An exposed phenylalanine on a β-strand, with a tryptophan beside it, marks this binding site on Ras-related protein Rab-24 from Heteroconchia. The binder is a 79-residue minibinder. Every structure and binding outcome here is predicted by a model rather than measured.

Target: MSRIDAKVVLLGKNYVGKTCLVNRYIHQRFMPYQITIGAAFGSMKEMVDGKPLVLGIWDTAGHEAYESITRMYYRGAVACILCYDITDKSSFERARFWAGELTNTEPKCKIYLCGTKKDIVDDDQHKRQVELSMAQPLARDFGTELFETSSKTGENIDSLFKTIARDVVQQRTSDTKKHEERTSRDGFILDDKTRQRGCRLVACSLS

Starting binder: QIIRDEDIPADTREEVKDMAREMLSGLGRTPTNLYVLEFPPEDGWARYEVNLLIDGKPYRVNIYMALDGRVAIATLSPL

## G28S

Does G28S, in a binder loop, help, hurt or make no difference?

Result: It is predicted to hurt and is dropped. The glycine only grazes target M72, and serine leaves the binder without a reliable placement. The loop may need glycine's backbone freedom.

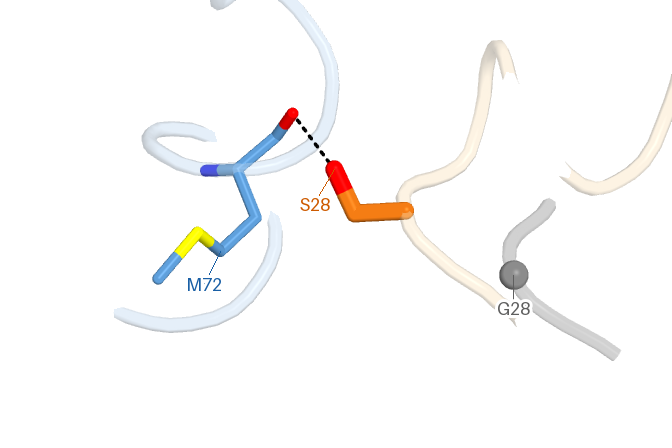
G28S near target M72, with the old side chain gray, the new one orange and target residues blue. Only one of the repeated predictions is pictured each time, with dashes for its possible hydrogen bonds; only those that persist from model to model count as bonds in the text.

## E22T

Imagine the running best with only E22T, in helix 1. How would its affinity compare?

Result: Predicted affinity is higher, so E22T is kept. Glutamate lies against target I4, whereas threonine meets target W58. The binder shifts, gaining contact with target F30 and a backbone hydrogen bond to A40, while losing a bond to target M1 and packing against A39.

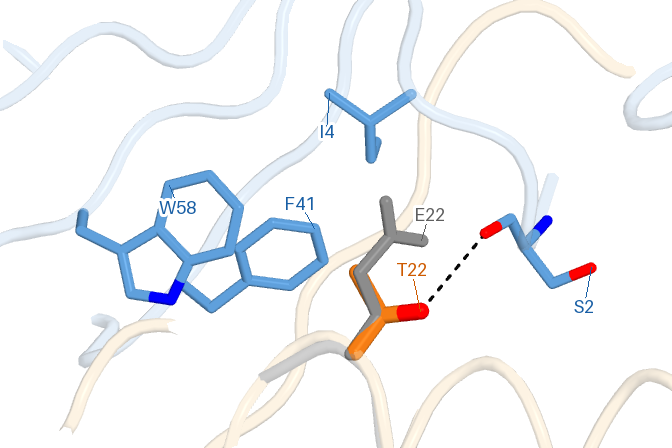
E22T with target S2, I4, F41 and W58, the old binder overlaid on the new pose.

## T22W

After T22W, how well does the binder bind?

Result: Less well, the model predicts, so threonine stays. Threonine rests on target W58, but tryptophan yields no dependable pose, possibly because its rings are too bulky.

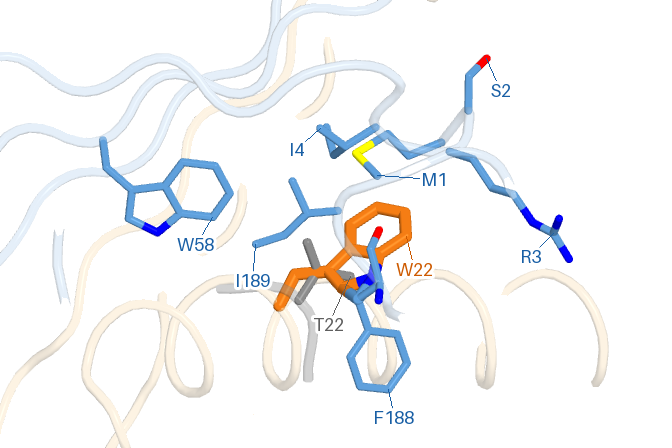
T22W with target M1, S2, R3, I4 and W58.

## G69V

Is the loop mutation G69V helpful, harmful or neutral?

Result: Harmful in the prediction, so glycine stays. Glycine brushes target K45, while valine finds no lasting partner. The binder moves, and its R70 loses target F30 and a backbone bond to K45. A branched residue may distort this loop.

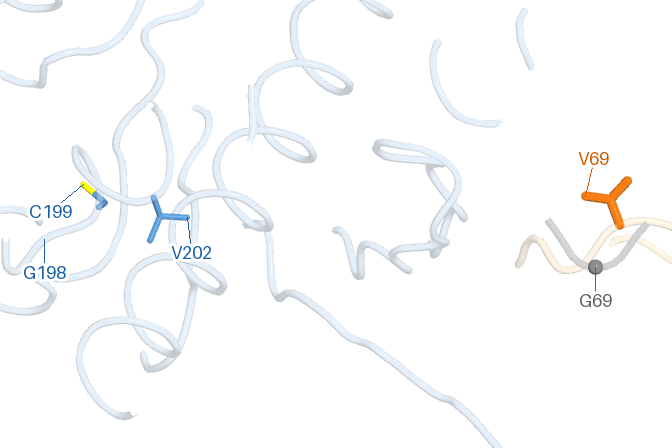
G69V with target G198, C199 and V202.

## A72G

Suppose a variant differs only by A72G, in strand 4. Where would its affinity stand?

Result: Computed affinity is comparable, and alanine stays. Both residues pair with the backbone of target S43, a bond that needs no side chain.

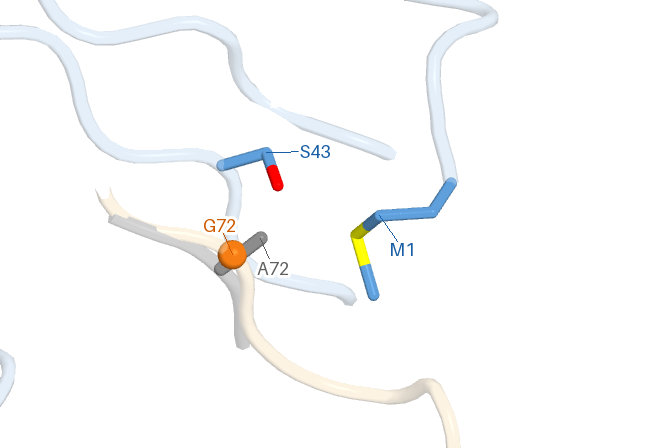
A72G with target M1 and S43.

## M23F

How well does the binder hold on after M23F, in helix 1?

Result: It is expected to bind better and becomes the running best. Phenylalanine keeps methionine's contacts with target A40 and F41 and adds packing against A39 and W58, plausibly because a flat ring suits this aromatic patch. As the pose shifts, backbone pairing moves from target A40 to A39, and contact with target F30 disappears.

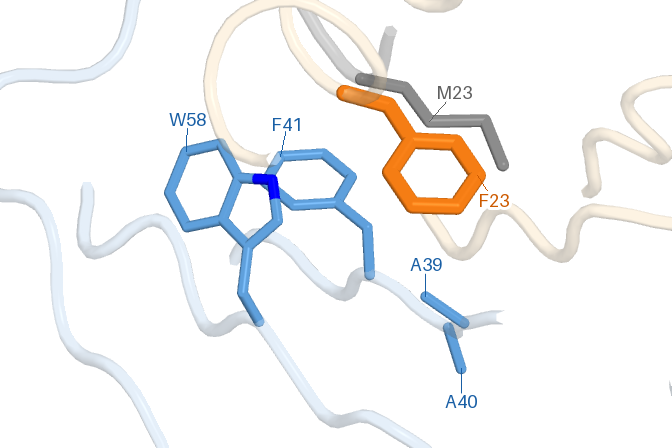
M23F with target A39, A40, F41 and W58.

## T22E

How would you rate T22E: helps, hurts or neutral?

Result: It hurts predicted binding, so threonine stays. A hydrogen bond to the backbone of target S2 gives way to one with I4, plus packing on target R3 and I4. Binder I73 also loses target Y33. Partly burying a charge may cost more than the new contacts repay.

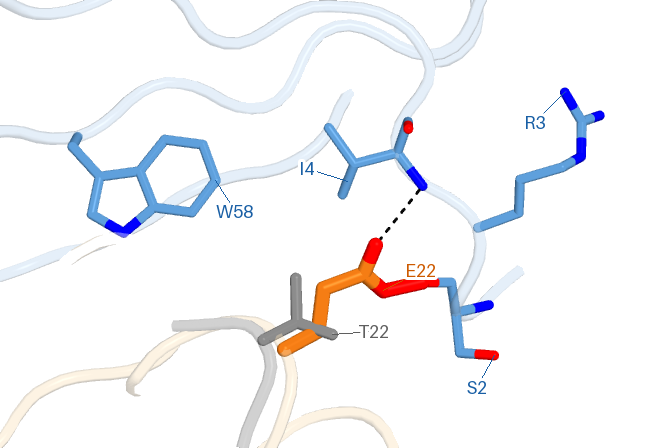
T22E with target S2, R3, I4 and W58.

## A74L

Picture the running best with A74L, in strand 4. What happens to affinity?

Result: Predicted affinity falls sharply, and the mutation is dropped. Alanine pairs with the backbone of target F41 and nestles against that residue. With leucine, no convincing complex forms, suggesting too little room for a larger side chain.

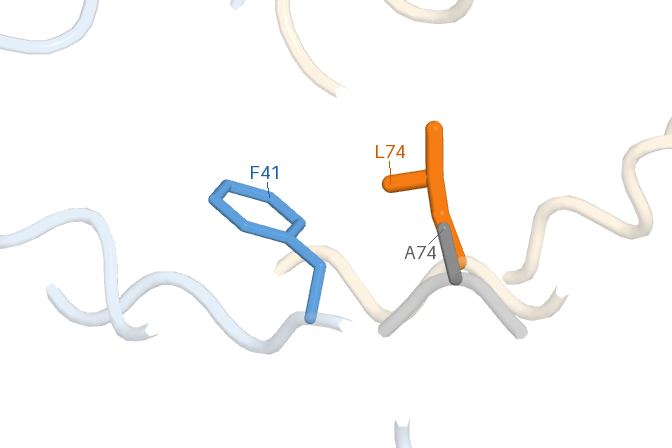
A74L with target F41.

## V71Y

After V71Y, in strand 4, how does binding fare?

Result: About as well as before in the model, so valine stays. Tyrosine retains valine's contacts with target I26 and M44 and reaches R29, while binder I73 loses target Y33. These changes may cancel.

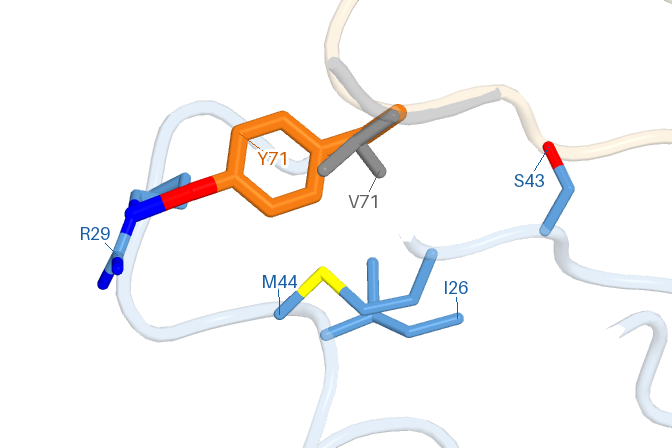
V71Y with target I26, R29, S43 and M44.

## T22L

Does T22L help, hurt or leave things level?

Result: The prediction is neutral, and threonine stays. Leucine trades the hydrogen bond to target S2 for packing against target S2, I4 and W58. Taken with glutamate and tryptophan, this suggests that moderate size and no charge matter most here.

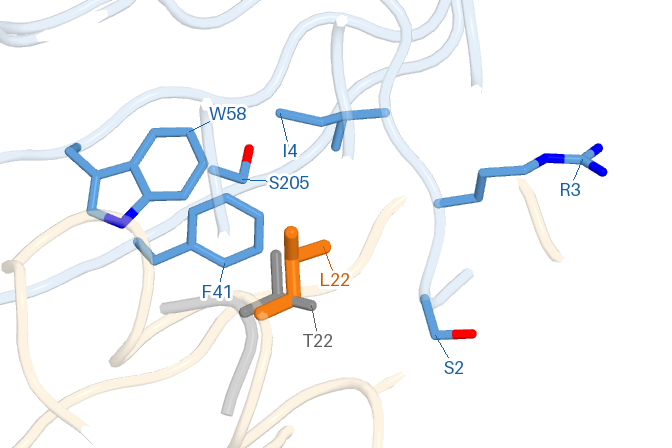
T22L with target S2, I4, F41 and W58.

## V71F

If V71F is the only difference, how does affinity compare?

Result: Modelled affinity is lower, so valine stays. Both side chains touch target I26 and M44, so the contacts do not explain the drop.

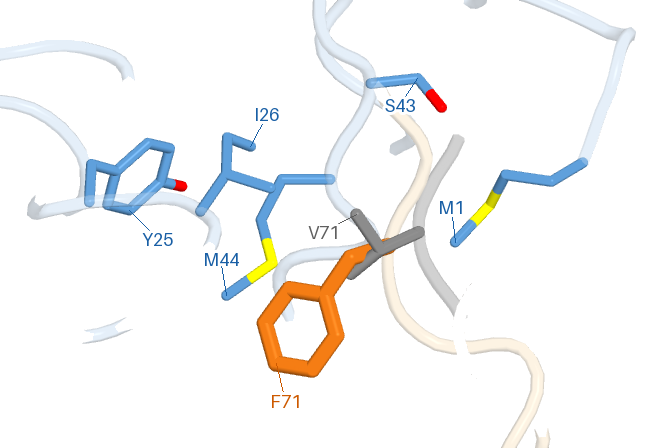
V71F with target Y25, I26, S43 and M44.

## M19Y

With M19Y in helix 1, how well does the variant bind?

Result: Better, by prediction, and M19Y is carried forward. Methionine lies against target S2 and F41. Tyrosine touches target M1, F41 and S43 and hydrogen-bonds to both backbone and side chain of S43. Its hydroxyl probably supplies an anchor that methionine cannot, outweighing some packing lost by binder I73 and A74.

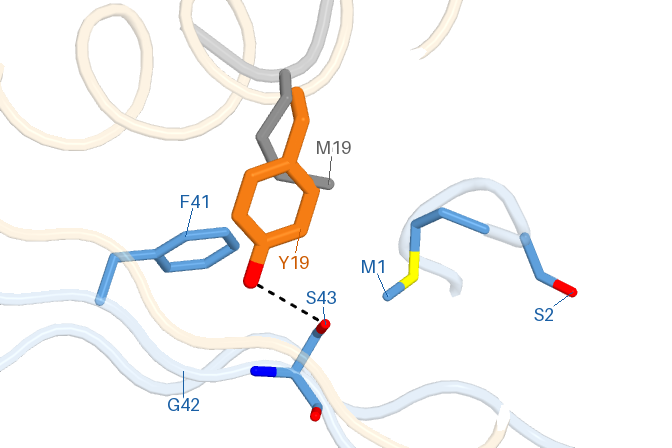
M19Y with target M1, S2, F41, G42 and S43.

## R70H

Is R70H, in the loop before strand 4, a help, a hindrance or neither?

Result: Neither, as computed, so arginine stays. Packing moves from target M44 to K45, but the backbone bond to K45 persists and may be what counts.

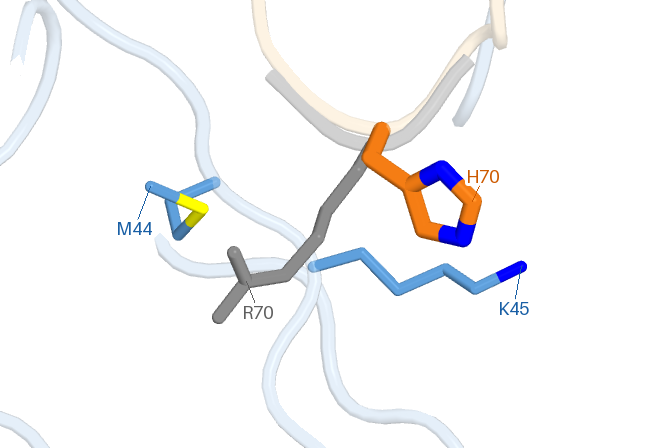
R70H with target M44 and K45.

## V71S

Imagine changing the running best by V71S alone. How would affinity respond?

Result: Predicted affinity is far higher, and V71S is kept. Serine holds on to target M44 but gives up I26, which binder W45 now touches, while binder I73 gains target N23. A side chain smaller than valine, phenylalanine or tyrosine may let these neighbours settle closer.

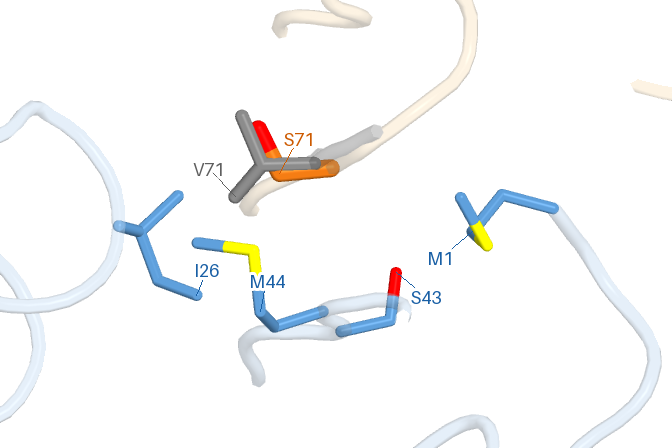
V71S with target M1, I26, S43 and M44.

## F23W

After F23W, how well does the binder hold?

Result: It is expected to bind less well, so phenylalanine stays. Tryptophan still covers target A39, A40 and F41 but stops packing against W58, and binder L76 loses its backbone bond to target A39. The larger ring may wedge the strands apart.

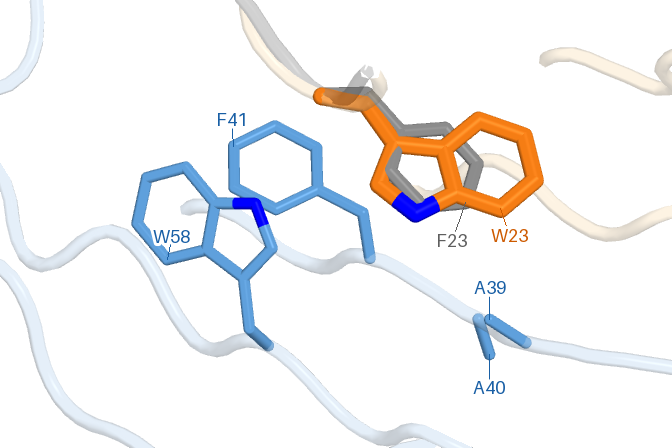
F23W with target A39, A40, F41 and W58.

## L76H

Would you call L76H, in strand 4, helpful, harmful or neutral?

Result: Harmful to predicted binding, so leucine stays. Leucine's backbone bonds to target G38 and A39. Histidine touches G38 but keeps only the A39 bond, perhaps loosening this end of the pairing.

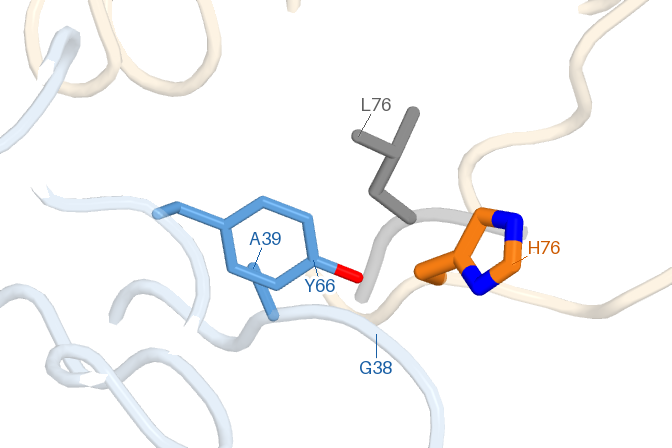
L76H with target G38, A39 and Y66.

## W45L

Consider a variant with just W45L, in strand 2. How would its affinity compare?

Result: Computed affinity is roughly unchanged, and tryptophan stays. Tryptophan leans on target I26 and H27, whereas leucine hardly reaches H27. A new salt bridge between binder D43 and target R29 may compensate.

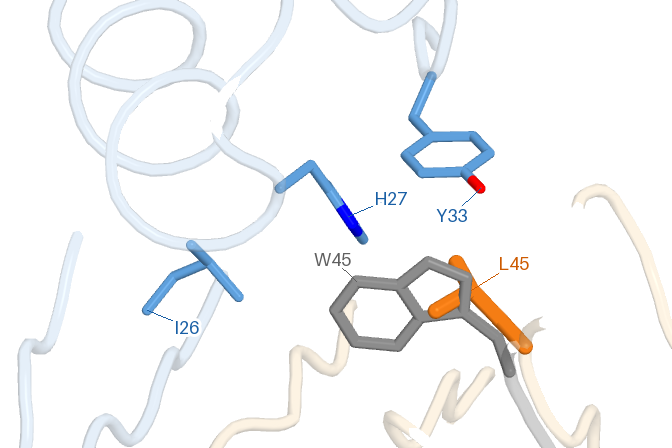
W45L with target I26, H27 and Y33.

## I73D

After I73D, in strand 4, how well does the variant bind?

Result: About as well, the model suggests, so isoleucine stays. Aspartate keeps target I26 and H27 but loses N23 and G42, and binder Y19 loses its bond to the backbone of target S43. A new hydrogen bond from aspartate to target H27 may offset this.

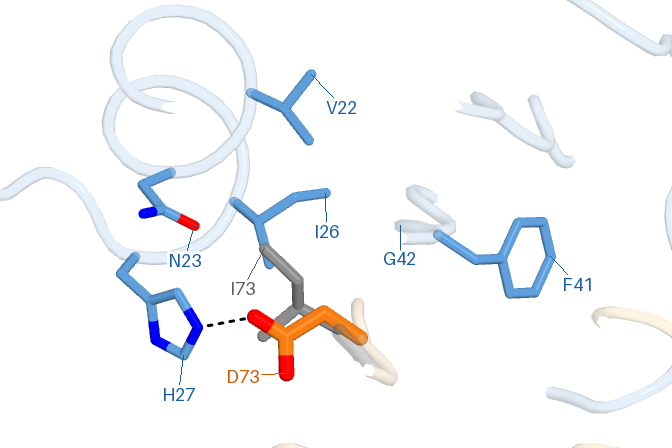
I73D with target N23, I26, H27 and G42.

## What the predictions favor

The overall best carries M19Y, E22T, M23F and V71S. It is predicted to bind far better than the start, with a confidently modelled interface.

Final binder: QIIRDEDIPADTREEVKDYARTFLSGLGRTPTNLYVLEFPPEDGWARYEVNLLIDGKPYRVNIYMALDGRSAIATLSPL

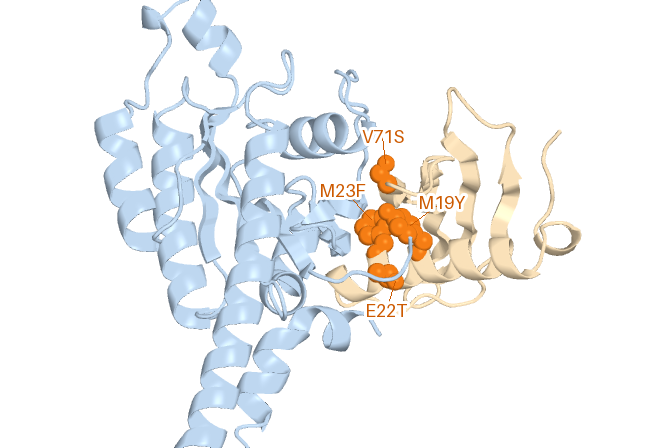
The final complex, target pale blue and binder pale orange, with side chains that differ from the start as orange spheres.

The predictions favor a binder whose positions 70, 72, 74 and 76 pair, backbone to backbone, with the target strand running from G38 to K45. Small alanine suits 74, small serine suits 71, and leucine beats histidine at 76. Binder positions 45, 70, 72 and 73 tolerate the substitutions tried.

Over target F41 and W58, they favor a helix with phenylalanine at 23, a hydrogen-bonding tyrosine at 19 and a modest, uncharged residue at 22. They argue against replacing the binder's loop glycines 28 and 69, and against glutamate at 22, tryptophan at 22 or 23, phenylalanine at 71 and, above all, leucine's bulk at 74.